A minibinder against a phage protein from Eubacteriales

The target was a phage protein from Eubacteriales, possibly a single domain of it, with this sequence: MDKYDKELLKKIDSGEELTRSELCDIIFEFEIERKDGGNRRWSRSVTTISKIGDRYFSTTWEEGLTEYQENEYYYQPVEVEKKTYEKTITVNEWVPVNQESEDK

The binder began as a helical minibinder of 92 residues: DEEDRRLLIRIIFLIIELLEIADNDSALKYLYERAKKYIRKGDINERRVLRLVENAIRYIRRKMAGDEEGEEIIRALERLKRRVEEMIAEAQ

In silico complex, binder last:
Amino acid sequence: MDKYDKELLKKIDSGEELTRSELCDIIFEFEIERKDGGNRRWSRSVTTISKIGDRYFSTTWEEGLTEYQENEYYYQPVEVEKKTYEKTITVNEWVPVNQESEDK
Amino acid sequence: DEEDRRLLIRIIFLIIELLEIADNDSALKYLYERAKKYIRKGDINERRVLRLVENAIRYIRRKMAGDEEGEEIIRALERLKRRVEEMIAEAQ
């Protein structure tokens, strides 16, 4: 892990706010996943998952959708972890009546 | 050492040229500006270039998913990635 990466983590751990440049770094340089919100006319909300070392962070930011709209970085990263859950879903289907005569 | 630095600079310029055609993708624009900053500031080392290449692969894979030209670009970037990884291994 590079010296800059360690200093970034230390700054986050201390509660010190990241600068716009540092926010761009965590959002884009360390990105492993992003989820786009619905598009508005000129912008959309984006949530980016970043990995620095063995730690994960979620940062929400606004992506400009036109040539006149700049991106906005209003929020600081929040440390997160991946939770995996199994989900049971009910599946319903309509089947033909009396198909047993064709079952093999 | 001096040959390694020239190669790293070459890799950065190849990435700049590749990304120059990127349009309004925020991540590709960020990467383009980062690559240019490395050249302008002279802040060039193997780890920074490796990360630059890895990011280029990820964003091209996302932008050009399913595109044959995109796959060719990714294969070329992966060769560059391996070359930079060899430099890092030799320096240790």
């Amino acid at each position: 892990m590079d010296k800059y990466d360690k200093e970034l983590l230390k700054k986050i751990d201390s509660g010190e706010e990241l600068t716009r440049s540092e926010l761009c770094d965590i959002i884009f340089e360390f990105e492993i996943e992003r989820k786009d919100g619905g598009n508005r006319r000129w912008s959309r909300s984006v949530t980016t998952i970043s990995k620095i070392g063995d730690r994960y962070f979620s940062t929400t930011w606004e992506e400009g959708l036109t040539e006149y709209q700049e991106n906005e970085y209003y929020y600081q990263p929040v440390e997160v972890e991946k939770k995996t859950y199994e989900k049971t879903i009910t599946v319903n289907e309509w089947v033909p009546v009396n198909q047993e005569s064709e079952d093999k | 050492d001096e040959e390694d630095r020239r190669l790293l600079i070459r890799i950065i310029f190849l990435i700049i040229e590749l990304l120059e055609i990127a349009d309004n993708d925020s991540a590709l624009k960020y990467l383009y500006e980062r690559a240019k900053k490395y050249i302008r500031k002279g802040d060039i080392n193997e780890r920074r270039v490796l990360r630059l290449v890895e990011n280029a692969i990820r964003y091209i894979r996302r932008k050009m998913a399913g595109d044959e030209e995109g796959e060719e670009i990714i294969r070329a970037l992966e060769r560059l990635k391996r070359r930079v990884e060899e430099m890092i291994a030799e320096a240790q």

The site on the target was largely acidic. Its helices carried Asp5, Asp25 and Glu29 alongside Tyr4, Cys24 and Phe28, while nearby loops and strands added Phe30, Glu31, Trp61, Glu63 and Asn71. All structures and binding outcomes here came from a model's predictions, and none was measured. Each design was made from the current lead, the best so far, which at first was the starting sequence.

The first edit was Arg51Asp, in the binder's third helix, where arginine formed salt bridges with target Asp5 and Glu29 and lay against Glu29 and Phe30. The design was expected to be a weaker binder. It had no reliable placement on the target, probably because a short, negative side chain now faced acids.

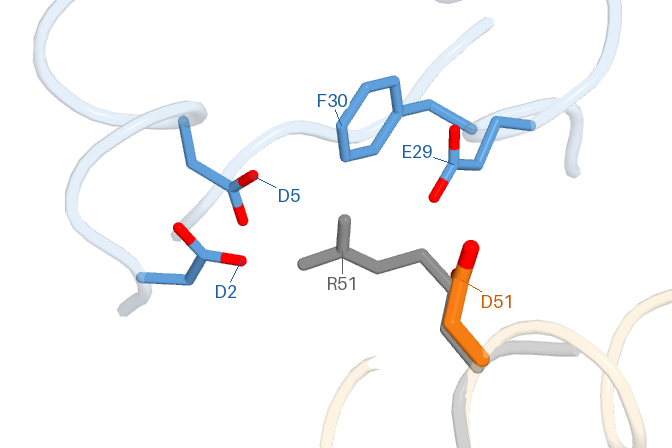
Arg51Asp is overlaid on the earlier pose, with the old side chain gray, the new one orange, and target Asp2, Asp5, Glu29 and Phe30 blue. Each close-up shows one of several predicted models, with close polar atoms joined by dashes; the text counts only contacts that most of the models share.

Arg51His replaced the same bridging arginine with a small polar ring. A weaker binder was expected here too, and the model could not settle on a complex. Histidine is shorter and mostly neutral, so it likely could not sustain the salt bridges.

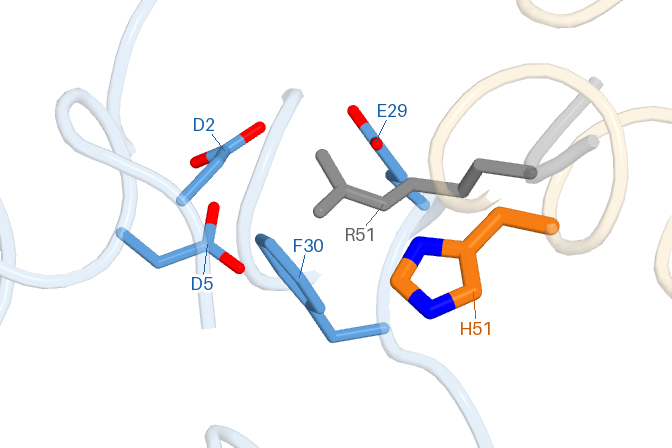
Arg51His is shown with target Asp2, Asp5, Glu29 and Phe30.

In the second helix, Tyr30Ala removed a side chain that rested on target Cys24, Asp25, Phe28 and Glu29 and hydrogen bonded to the acids among them. The expectation was a weaker binder. Its position was uncertain, and a methyl group presumably left bare much of the surface the ring had covered.

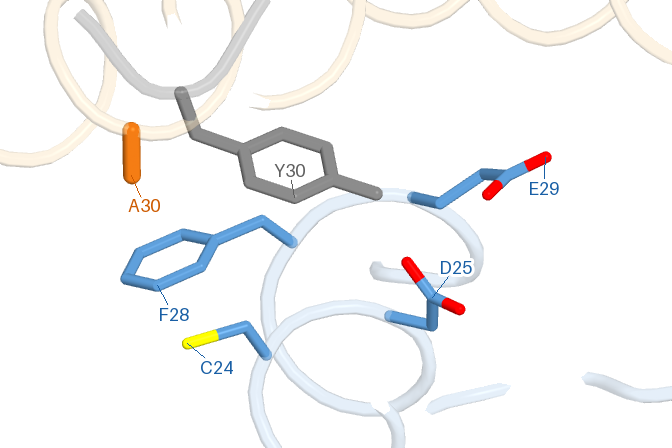
Tyr30Ala is shown with target Cys24, Asp25, Phe28 and Glu29.

One turn away, Ser26Thr added a methyl group to a serine that touched target Phe28 and hydrogen bonded to Glu63 and Asn71. This was also expected to be a weaker binder, with no dependable pose. Threonine keeps the hydroxyl, which suggested that the difficulty was room for its branch.

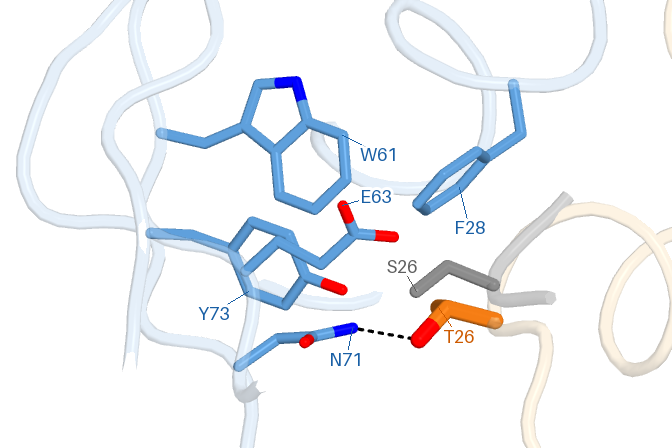
Ser26Thr is shown with target Phe28, Trp61, Glu63 and Asn71.

Arg51Phe put an aromatic ring where arginine had met target Asp5, Glu29 and Phe30. The model pointed to a weaker binder and gave no clear arrangement. Any packing the ring offered apparently could not replace the charge pairing.

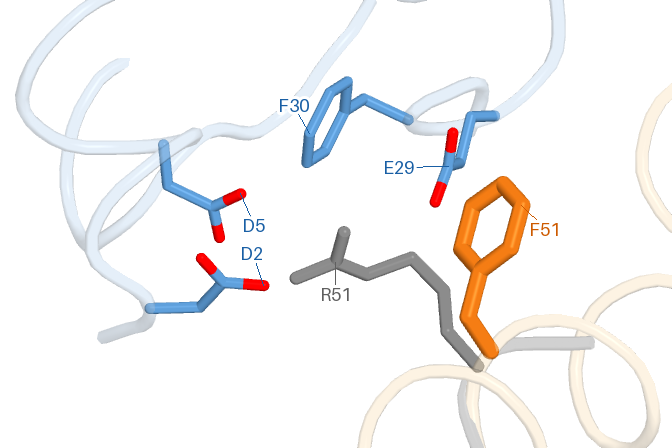
Arg51Phe is overlaid on the earlier pose beside target Asp2, Asp5, Glu29 and Phe30.

The next design combined Tyr30Met, Arg34Asn and Asn55Tyr. Binder Tyr30 had covered the patch around target Phe28, binder Arg34 had paired with target Asp25, and binder Asn55 had hydrogen bonded to the backbone of target Glu29. Together the edits were expected to give a weaker binder. No trustworthy complex emerged, and the loss of any of those contacts could have contributed.

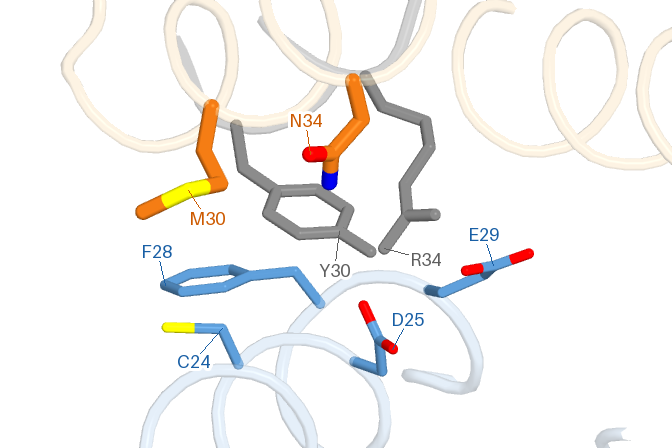
Tyr30Met and Arg34Asn are overlaid on the earlier pose beside target Cys24, Asp25, Phe28 and Glu29.

Asp23Pro changed the loop before the binder's second helix, where the aspartate had no lasting contact with the target. The design was expected to be a stronger binder and became the current lead. Proline made no lasting contact either, but the interface shifted elsewhere. Binder Asn45 gained a hydrogen bond to target Asp2, and binder Arg48 settled against target Tyr4 and paired with Glu29, while binder Tyr59 let go of target Phe28 and Glu31. Proline may have stiffened the loop, or shedding a negative charge may have suited the acidic target.

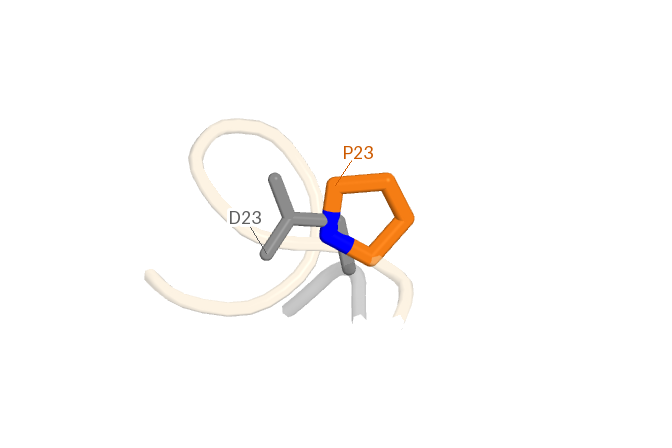
Asp23Pro is shown with no target residue near enough to draw.

With Pro23 carried forward, Arg48Ala trimmed the third-helix arginine that now touched target Tyr4 and Glu29. A far weaker binder was expected. The model could not place it reliably, which suggested that the newly formed packing and salt bridge mattered.

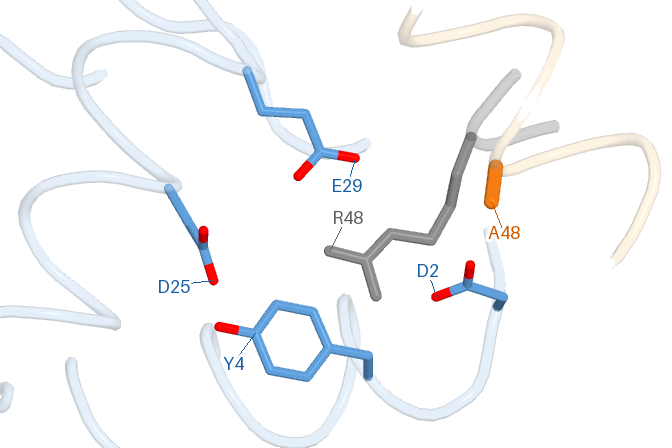
Arg48Ala is shown with target Asp2, Tyr4, Asp25 and Glu29.

Ser26Glu replaced the serine, which in the current lead sat against target Phe28 and Trp61 while bonding to Glu63 and Asn71. The design was expected to be a much weaker binder and had no settled pose. Glutamate probably crowded the spot, and it may also have repelled target Glu63.

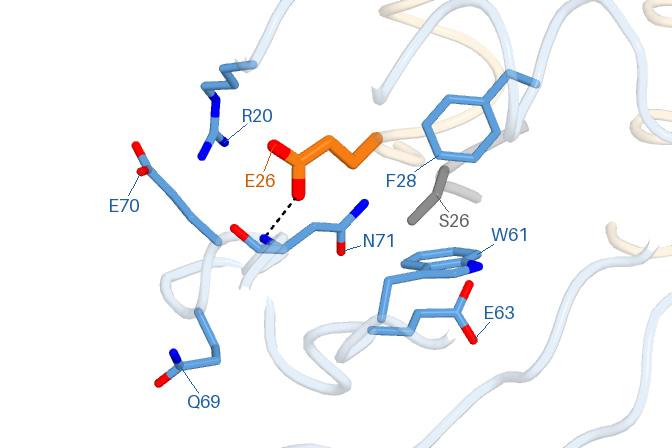
Ser26Glu is shown with target Phe28, Trp61, Glu63 and Asn71.

Ala27Pro, Arg48Lys and Arg51Lys came together. The alanine had touched target Phe28, and the arginines between them had engaged target Tyr4, Asp5, Glu29 and Phe30. The prediction was a far weaker binder, of uncertain placement. Proline could have disturbed the second helix, and lysine keeps the charge but lacks arginine's broad hydrogen-bonding tip. These effects could not be separated.

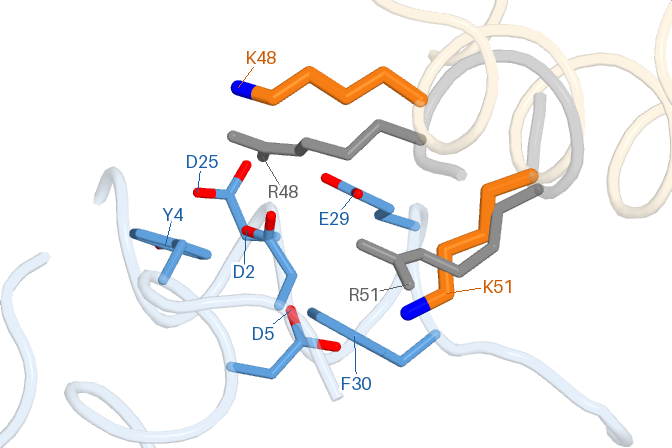
Arg51Lys and Arg48Lys are overlaid on the earlier pose beside target Tyr4, Asp5, Asp25, Glu29 and Phe30.

Arg51Tyr offered a ring with a hydroxyl in place of the arginine bridging target Asp5 and Glu29. It was expected to make a much weaker binder. No convincing complex formed in the model, and a neutral hydroxyl seemed a poor substitute for a positive charge.

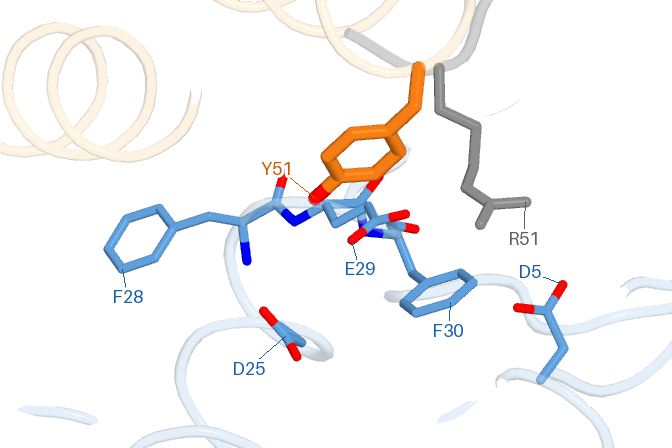
Arg51Tyr is overlaid on the earlier pose beside target Asp5, Asp25, Phe28, Glu29 and Phe30.

Arg48Glu reversed the charge of the residue lying on target Tyr4 and paired with Glu29. Again a far weaker binder was expected, with its position unresolved. Attraction to the nearby acids had likely turned into repulsion.

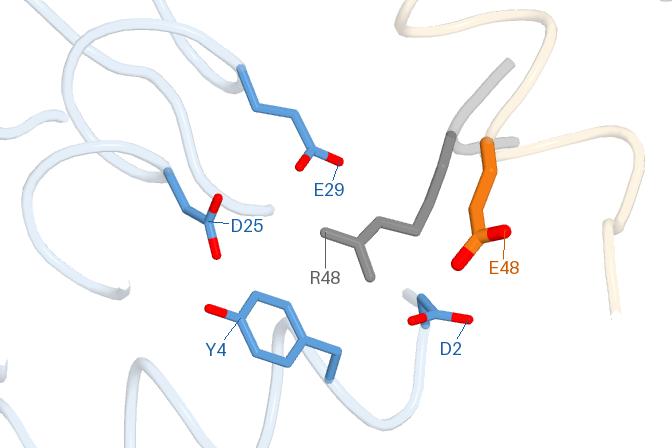
Arg48Glu is overlaid on the earlier pose beside target Asp2, Tyr4, Asp25 and Glu29.

Another design joined Ser26His, Arg34Lys and Arg62Thr. The serine had bonded to target Glu63 and Asn71, and binder Arg34 had paired with target Asp25. Binder Arg62 had paired with target Glu31 while lying against the target's own, like-charged Arg34. This combination was expected to be a far weaker binder and could not be placed with confidence. Crowding by histidine would fit the other results at position 26, though either arginine edit may have added to the loss.

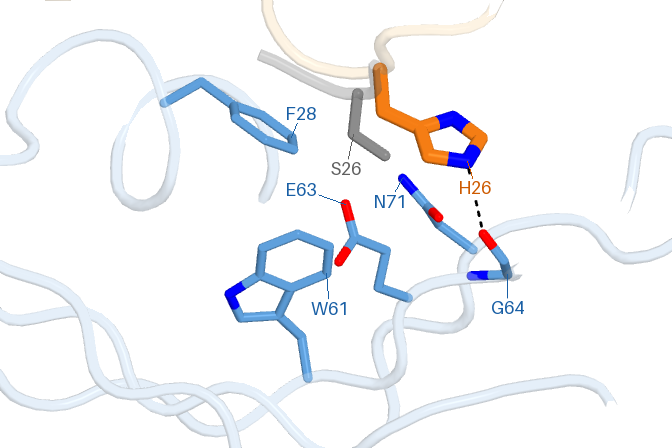
Ser26His is shown with target Phe28, Trp61, Glu63 and Asn71.

Back in the binder's loop, Asn24Tyr replaced an asparagine that only grazed target Glu67. A far stronger binder was expected, and this became the current lead. The tyrosine lay against Glu67 and hydrogen bonded to it, although binder Ala27 lost its packing against target Phe28. The longer side chain probably spanned a gap that asparagine could not close.

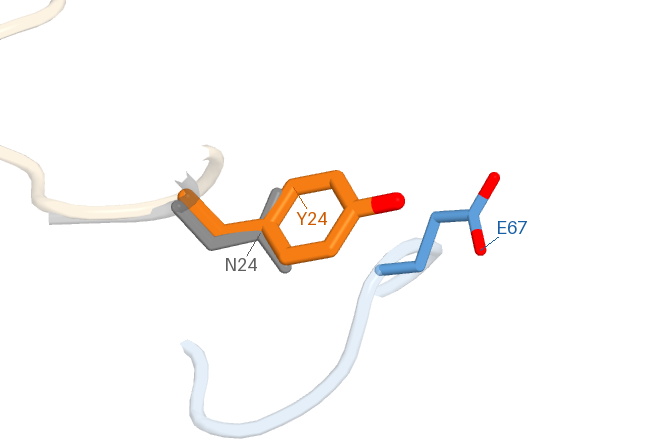
Asn24Tyr is shown with target Glu67.

With Pro23 and Tyr24 in place came Arg47Lys, Arg48Gln and Arg62Tyr, all in the third helix. Binder Arg47 had merely brushed target Asp2, binder Arg48 by now paired with target Asp25 and Glu29 while touching Tyr4, and binder Arg62 paired with target Glu31. The result was expected to be a much weaker binder, lacking a reliable pose. Losing the charge at position 48 was a plausible cause, given the single edits there, but was not isolated.

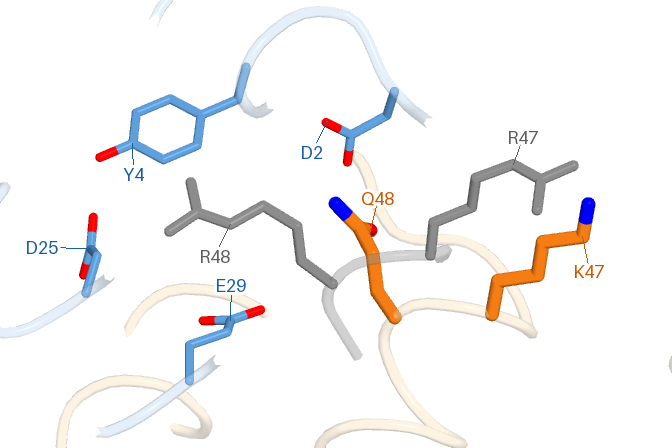
Arg48Gln and Arg47Lys are shown with target Asp2, Tyr4, Asp25 and Glu29.

Ile12Leu, Ala27Lys and Arg47Asn were then made together. The isoleucine, in the first helix, had no persistent target contact, while the alanine skimmed target Phe28 and the arginine skimmed target Asp2. This design was expected to be a far stronger binder and took over as the current lead. Binder Lys27 lay on target Phe28, hydrogen bonded to its backbone and formed a salt bridge with Glu31. Binder Asn47 hydrogen bonded to target Asp2. Binder Leu12 still had no steady partner on the target, and binder Asn55 lost a hydrogen bond to the backbone of target Phe28. Lysine's hydrocarbon stem and charged tip seemed well matched to a ring beside an acid, but no single edit could be credited.

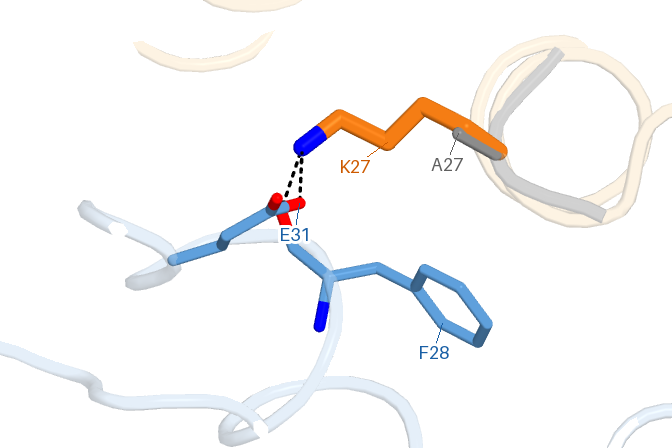
Ala27Lys is shown with target Phe28 and Glu31.

On that background, Arg51Trp put the largest aromatic side chain where arginine still engaged target Asp5, Glu29 and Phe30. The expectation was a far weaker binder, and no firm pose was found. Like the other rings tried there, tryptophan presumably could not make up for the salt bridges.

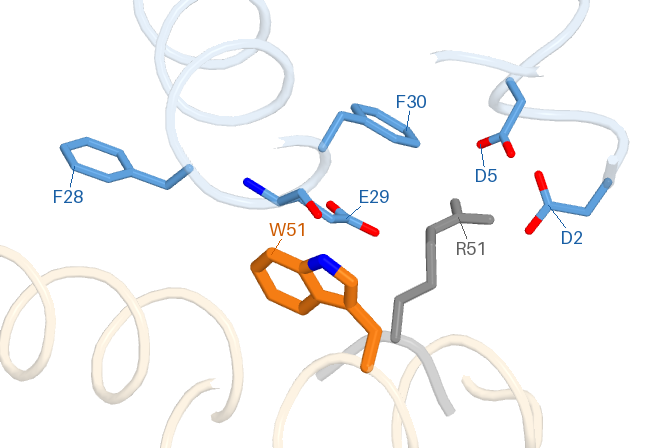
Arg51Trp is shown with target Asp2, Asp5, Phe28, Glu29 and Phe30.

The best design overall therefore carried Ile12Leu, Asp23Pro, Asn24Tyr, Ala27Lys and Arg47Asn. It had a confidently modelled interface and was expected to be a far stronger binder than the start. Its sequence was: DEEDRRLLIRILFLIIELLEIAPYDSKLKYLYERAKKYIRKGDINENRVLRLVENAIRYIRRKMAGDEEGEEIIRALERLKRRVEEMIAEAQ

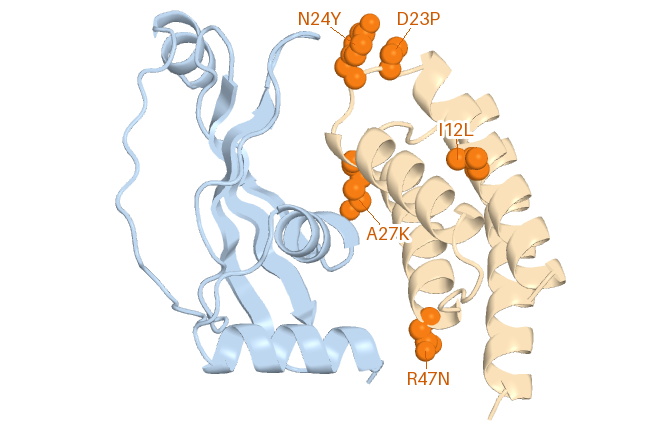
The whole final complex is shown with the target pale blue, the binder pale orange, and the side chains that differ from the start as orange spheres.

What the predictions favored was long, positive side chains reaching the target's acids. The evidence was clearest for binder Arg51, facing target Asp5 and Glu29, and binder Arg48, facing target Tyr4, Asp25 and Glu29. Binder Lys27, Arg34 and Arg62 fitted the pattern, though they were changed only in combinations. Around target Phe28, the predictions preferred a broad tyrosine at binder position 30 and a small serine at 26. In the binder's loop they favored proline at 23 and a tyrosine at 24 reaching target Glu67, while binder asparagines at 45, 47 and 55 supplied further hydrogen bonds.

They argued against acidic or neutral replacements at binder positions 48 and 51, extra bulk at 26, and removing the ring at 30. The predicted gains all came from positions that had touched the target lightly or not at all, with the central side chains left in place.